# A nanobody against a cyclophilin-like domain

A loop tryptophan, with its broad indole ring, is the landmark of this site on the cyclophilin-like domain-containing protein from Limosilactobacillus fermentum. The site also offers a second tryptophan, two tyrosines, a leucine and several charged side chains.

Target sequence: MKLEFNGHQYQVSLTDNATVKDIVANLPLKLTLKRYDDHEFPGELPFTPQKSEGTSTIKTGHLYYWDGWNSFVLNYKDMNIALYKVIELGVVDQPDELTRVLTEGSDTIPVTLTN

Starting nanobody: QVQLVESGGGLVQAGGSLRLSCAASGSIGKIIIMGWYRQAPGKERELVAAISYQGSTYYADSVKGRFTISRDNAKNTVYLQMNSLKPEDTAVYYCNFEVLYRDGGDRKRGDYWGKGTPVTVSS

Backbone model:
């Protein structure tokens, strides 16, 4: 899968789960992501994917699905979330560059996801 | 206007039991965590127990095996069953709901707190 925004492009190594399969079946996607709490960019999906086993460990440059807001999440900081889990979707090929671009960039980004 | 209302506190002898309840009034948004905190006089407020919308639970070490948190999502209500109570459990108990809501299309996260219910455990 390819992640693209504001002239930046990243290859995504996808996690093998039912949630990812549903997201891939709905590509291409255009999402508006908004910075939240200085560690992530969530954006609501236009469909509800199947749930998979989740994690409370959040890693830089990894992509997540959270059923709380039915959201695709682009993460740029390592975290542990206490009492709930999110579903890993994959990891970008250049996590440090993505972190720099997201940290220095706008609080709202239009993102395109493609095969 | 959202209000959280605690009930079930009171005076109990050591070894006894109490069940606390906390219910939300009004439109509160999507509740992601329901929690119980306590504060003894001159002490900081501490987290006692919490339950997520996914069913995961947390208990402070001091209450494990004695306290049980549960929820009724249809009633936006959280419960704390407190068994084998000790004088050290004496505190004001507060419920807290962490919620997701929308404000002008923006997604936001907020906290609501109850006014507290006193619990006194006598020796």
């Amino acid at each position: 899968m390819k992640l693209e925004f504001n002239g930046h492009q990243y290859q995504v190594s996808l996690t093998d789960n039912a949630t990812v399969k549903d997201i891939v079946a709905n590509l291409p996607l255009k999402l508006t992501l908004k910075r939240y709490d200085d560690h992530e960019f969530p954006g609501e999906l236009p469909f509800t994917p199947q749930k998979s086993e989740g994690t409370s460990t959040i890693k830089t440059g990894h992509l997540y699905y959270w059923d709380g807001w039915n959201s695709f999440v682009l993460n740029y900081k390592d975290m542990n979330i206490a009492l709930y889990k999110v579903i890993e979707l994959g990891v970008v090929d250049q996590p440090d560059e993505l972190t720099r671009v997201l940290t220095e960039g706008s609080d709202t980004i239009p993102v395109t996801l493609t095969n | 206007q959202v209000q959280l209302v605690e009930s079930g506190g009171g005076l109990v002898q050591a070894g006894g039991s109490l069940r606390l309840s906390c219910a939300a009034s009004g439109s509160i948004g999507k509740i992601i965590i329901m929690g119980w905190y306590r504060q003894a006089p001159g002490k900081e407020r501490e987290l006692v127990a919490a339950i997520s919308y996914q069913g995961s639970t947390y208990y402070a070490d001091s209450v494990k095996g004695r306290f049980t948190i549960s929820r009724d999502n249809a009633k936006n209500t959280v419960y704390l069953q407190m068994n084998s109570l000790k004088p050290e459990d004496t505190a004001v108990y507060y419920c807290n709901f962490e919620v997701l809501y929308r404000d002008g299309g923006d997604r936001k996260r907020g906290d609501y707190w109850g006014k507290g219910t006193p619990v006194t455990v006598s020796s």

Numbering runs sequentially along each chain and follows no antibody scheme. The landmark is target Trp69, which meets the binder's CDR3 loop. CDR2 lies against target Asp67 and the stretch from Leu83 to Lys85, while CDR1 touches both target loops.

Every structure here is modeled, and every verdict on binding is a prediction drawn from that model, not a measurement. Each variant makes one edit to the incumbent, the best design so far, and is compared with it.

## CDR2 beside target Leu83

Ser56Tyr replaces a CDR2 serine that only grazes target Leu83. The variant scores above the starting design and becomes the incumbent. The tyrosine rests against target Leu83 and Lys85, although binder Ile33 loses contact with target Tyr84. The ring probably covers nonpolar surface, including the lysine's hydrocarbon stem, that serine cannot reach.

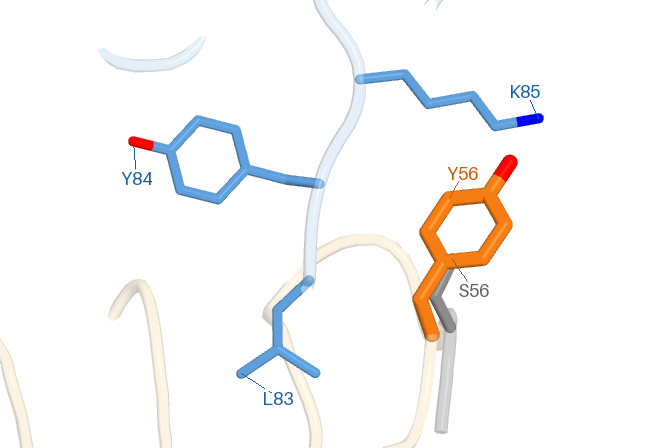
Ser56Tyr, with the old side chain gray, the new one orange, and target Leu83, Tyr84 and Lys85 blue. In every panel, a dashed line is a polar contact in that particular model; the text follows the consensus of the predictions, so the two can differ.

## CDR3 at target Glu44

Binder Arg102 forms a salt bridge with target Glu44, and Arg102Lys exchanges one positive side chain for another. The result is level with the incumbent, so arginine stays. Lysine hardly reaches the glutamate, which suggests that this bridge contributes little.

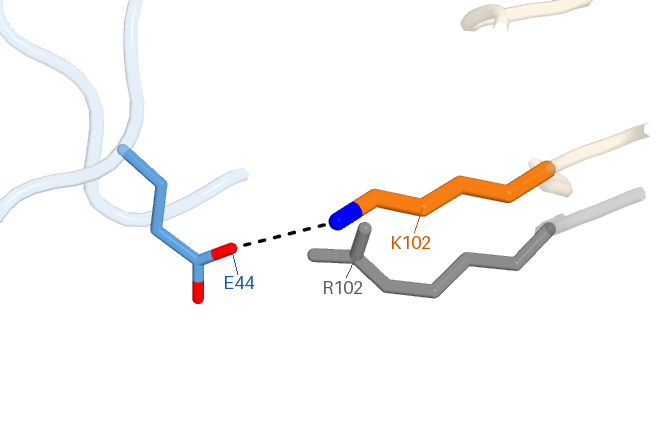
Arg102Lys beside target Glu44.

## CDR2 across target Asp67 and the Tyr84 loop

Tyr53Ser removes a CDR2 ring that hydrogen-bonds to target Trp66 and Asp67 and lies against Asp67 and Tyr84. This variant scores below the incumbent. Serine makes no lasting contact, and a new one between binder Gln54 and target Lys85 does not compensate. The hydroxyl survives, but presumably on too short a stalk to reach its partners.

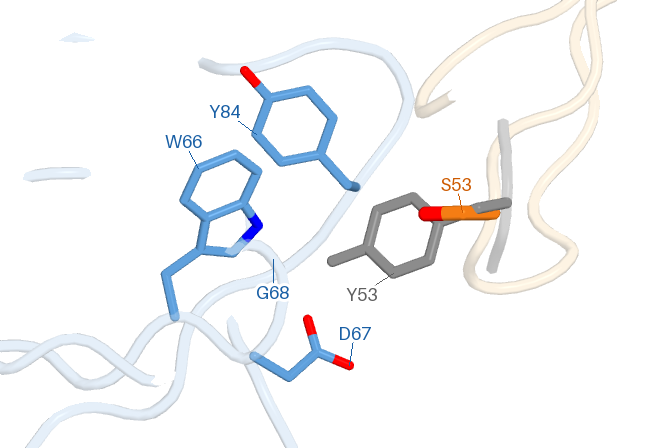
Tyr53Ser with target Trp66, Asp67, Gly68 and Tyr84.

Next door, Gln54Glu alters a residue that hydrogen-bonds to target Asp67 and the Lys85 backbone while leaning on Tyr84. It scores far below the incumbent, and the model cannot place the binder reliably. A plausible cause is that glutamate lacks the amide's hydrogen-bond donor and brings a negative charge close to Asp67.

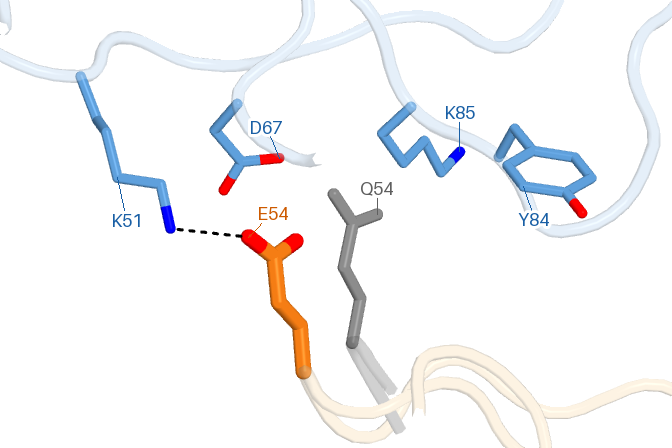
Gln54Glu with target Lys51, Asp67, Tyr84 and Lys85.

Tyr56Ile puts a branched aliphatic group in place of the ring covering target Leu83 and Lys85. The two designs score about alike, and tyrosine remains. Isoleucine keeps both contacts and adds target Tyr84, so aromaticity seems unnecessary here.

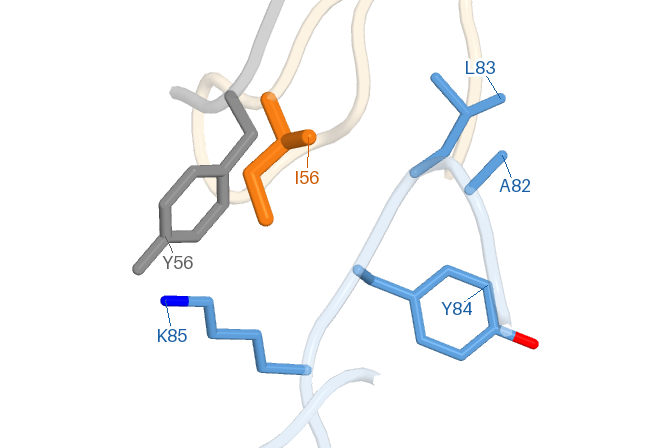
Tyr56Ile along target Ala82 to Lys85.

Tyr56Thr offers the same target pair, Leu83 and Lys85, a smaller and more polar partner. The variant scores below the incumbent. Threonine holds on to Leu83 alone, consistent with a need for enough nonpolar bulk to cover both residues.

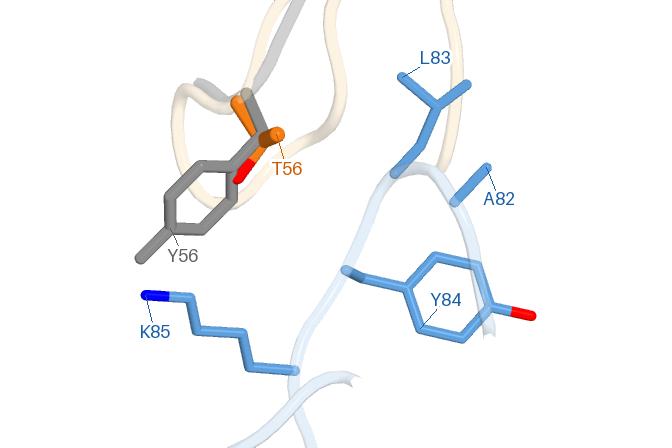
Tyr56Thr along target Ala82 to Lys85.

With Gln54Val, a short hydrophobic group replaces the amide bonded to target Asp67 and the Lys85 backbone. This scores far below the incumbent, with no trustworthy bound arrangement to inspect. Valine adds no charge, so repulsion cannot be the whole story at this position. Loss of the amide is the likelier common cause.

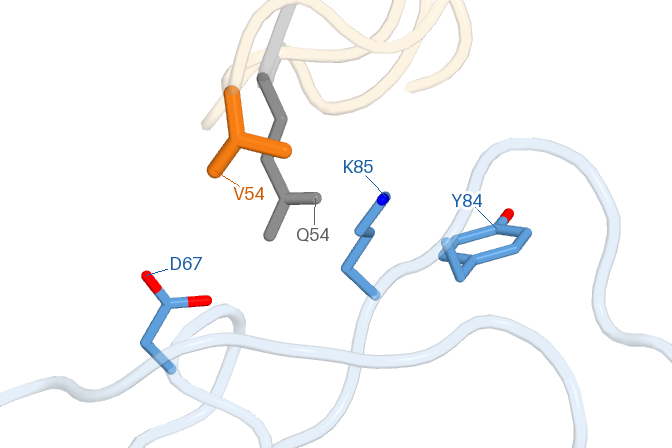
Gln54Val with target Asp67, Tyr84 and Lys85.

## CDR3 and CDR1 around target Trp69

Arg102Pro trades the CDR3 arginine paired with target Glu44 for an uncharged residue that constrains the backbone. It scores on a par with the incumbent and is not adopted. Proline has no persistent contact with the target, strengthening the inference that this salt bridge is dispensable.

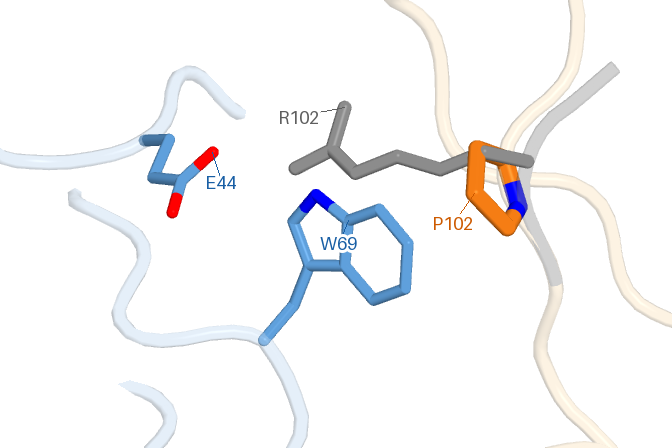
Arg102Pro with target Glu44 and Trp69.

In CDR1, Gly29Phe adds a large side chain where glycine has no regular contact with the target. The variant scores above the incumbent and takes its place, carrying Tyr56 along. Phenylalanine settles against target Trp69. Binder Arg102 also gains contact with that tryptophan, and binder Ile32 with target Tyr84. Burying more of the indole is a likely source of the gain, perhaps helped by those other contacts.

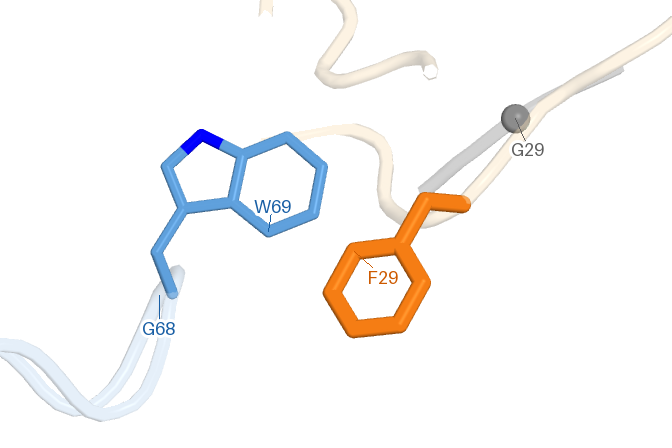
Gly29Phe beside target Gly68 and Trp69.

## The CDR2 face, from target Trp66 to Lys85

Tyr53Asn substitutes a short amide for the ring that links target Trp66, Asp67 and Tyr84. It scores far below the new incumbent. Asparagine merely brushes Asp67, though binder Ala50 now meets target Leu83. Hydrogen-bonding groups apparently achieve little here without tyrosine's length and flat surface.

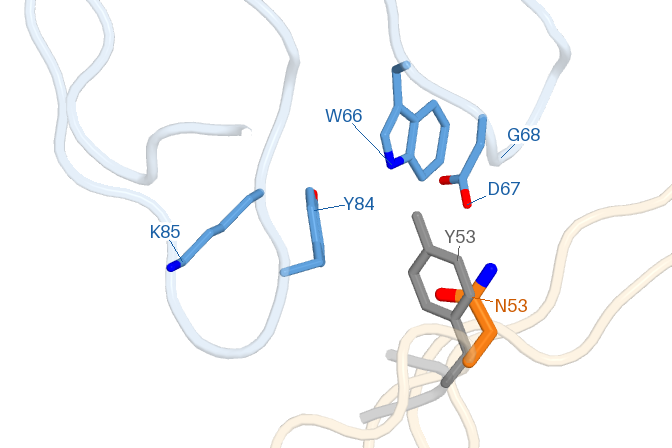
Tyr53Asn with target Trp66, Asp67, Gly68, Tyr84 and Lys85.

Tyr53Ser comes up again, now alongside Phe29, with the tyrosine still engaging target Trp66, Asp67 and Tyr84. This time the variant scores far below the incumbent. Serine again finds no stable partner, and the added packing in CDR1 does not seem to make up for that.

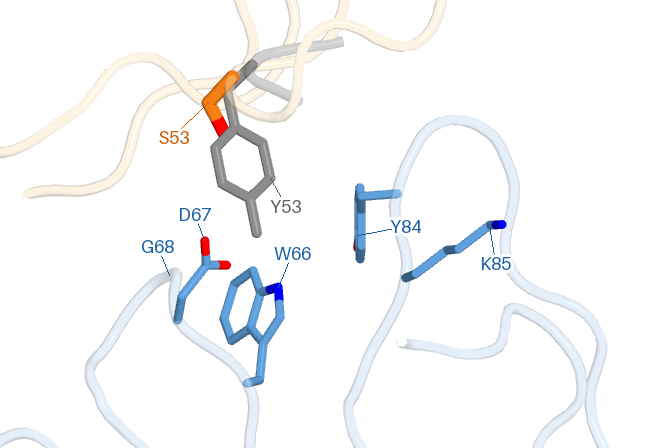
Tyr53Ser with target Trp66, Asp67, Gly68, Tyr84 and Lys85.

Tyr56Val shrinks the side chain lying across target Leu83 and Lys85 to a small hydrophobic one. The design scores far below the incumbent. Valine still touches both residues, but binder Tyr53 loses its packing against target Tyr84. Meanwhile binder Ala50 meets target Leu83, and binder Lys30 and Arg109 gain hydrogen bonds to the target's Gly68 backbone and Tyr36, respectively. A short residue may let the interface shift, though the contacts do not fully explain so large a drop.

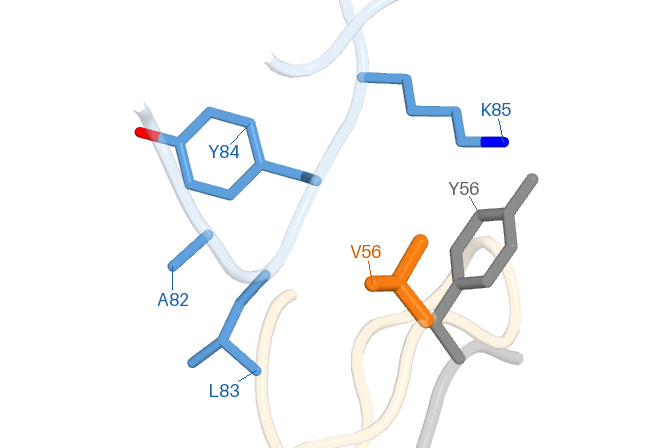
Tyr56Val along target Ala82 to Lys85.

In this incumbent, binder Gln54 rests on target Tyr84 and Lys85 and hydrogen-bonds to the Lys85 backbone. Gln54Lys puts a positive charge there, and it scores far below the incumbent. Lysine forms a salt bridge with target Asp67, and binder Tyr58, Glu98 and Asp106 gain contacts. However, binder Lys30 and Ser52 lose hydrogen bonds to the target backbone, and binder Tyr53 loses its bond to target Trp66. The new charge pair appears to come at the cost of the surrounding network.

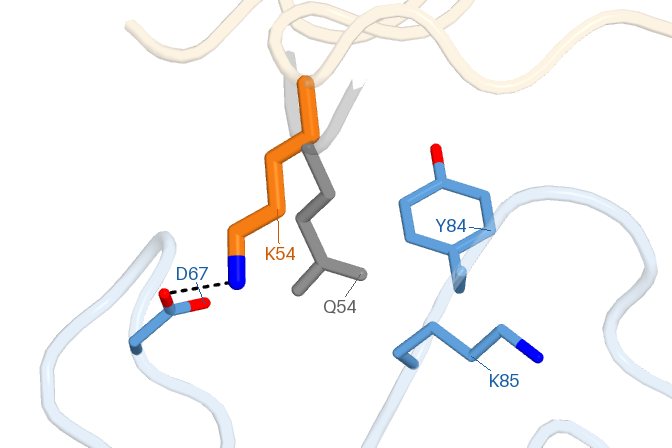
Gln54Lys with target Asp67, Tyr84 and Lys85.

## The rim, at target Trp69 and Leu83

Tyr101Trp enlarges a CDR3 ring that only skims target Trp69. Scoring above the incumbent, this variant succeeds it, with Phe29 and Tyr56 retained. The new tryptophan touches Trp69 just as lightly, so the contacts do not explain the gain. An effect on the shape of CDR3 is one possibility.

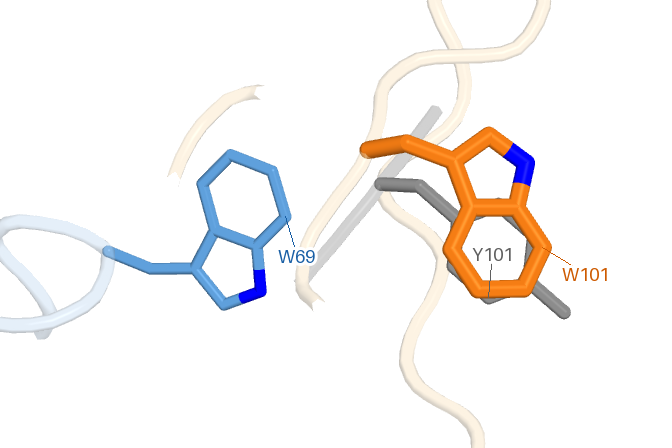
Tyr101Trp beside target Trp69.

Tyr58Lys swaps a CDR2 ring that now lies against target Leu83 for a flexible, charged chain. It scores about even with the incumbent, which stays. Lysine makes only glancing contact with the leucine, suggesting that packing from this position adds little.

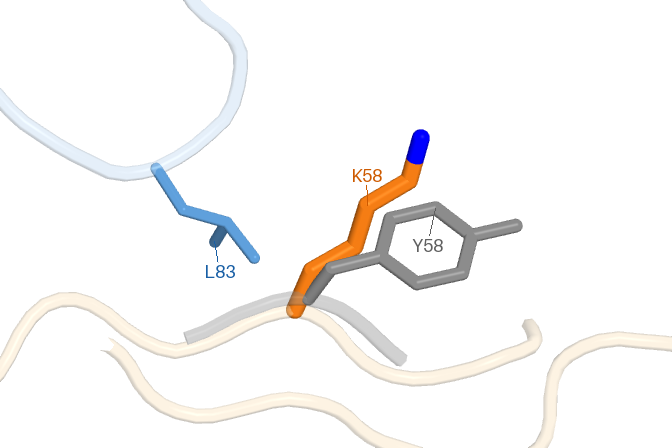
Tyr58Lys beside target Leu83.

Thr57Ile makes a CDR2 residue at the fringe of target Leu83 more hydrophobic. The variant scores level with the incumbent, and threonine is kept. Isoleucine is equally marginal to the interface, so its extra nonpolar surface probably goes unused.

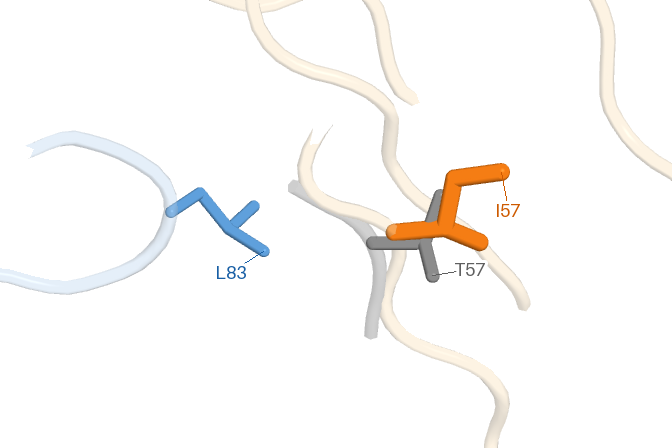
Thr57Ile beside target Leu83.

## The whole interface

The best design combines Gly29Phe, Ser56Tyr and Tyr101Trp. It scores far above the start, and its interface is predicted with confidence.

Final sequence: QVQLVESGGGLVQAGGSLRLSCAASGSIFKIIIMGWYRQAPGKERELVAAISYQGYTYYADSVKGRFTISRDNAKNTVYLQMNSLKPEDTAVYYCNFEVLWRDGGDRKRGDYWGKGTPVTVSS

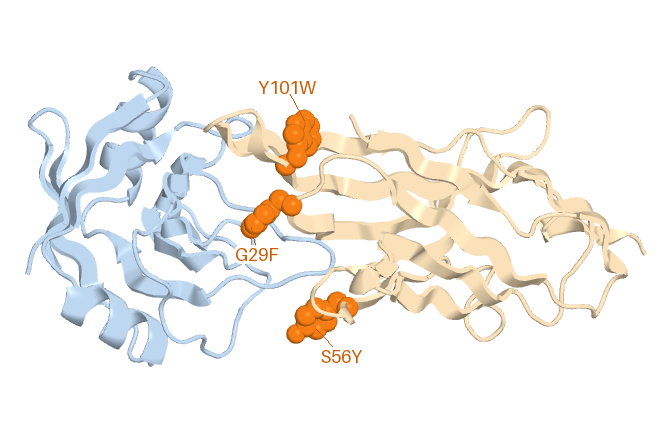
The final complex, with the target pale blue, the binder pale orange, and the side chains from Gly29Phe, Ser56Tyr and Tyr101Trp as orange spheres.

The predictions favor a binder built around two CDR2 residues: Tyr53, whose ring and hydroxyl span target Trp66, Asp67 and Tyr84, and Gln54, whose neutral amide reaches the target Lys85 backbone. Beside them, position 56 does best with a sizeable, largely nonpolar side chain, tyrosine or isoleucine, over target Leu83 and Lys85.

Near target Trp69, the models prefer phenylalanine at binder position 29 and, for unclear reasons, tryptophan at 101. Binder Lys30, Ile32, Ile33, Ser52, Leu100, Arg107 and Arg109 also line the interface, but no variant tests them. Positions 57, 58 and 102 tolerate the edits tried without benefiting.

To preserve predicted binding, avoid small polar residues at 53, charged or aliphatic replacements for the amide at 54, and short side chains such as serine, threonine or valine at 56.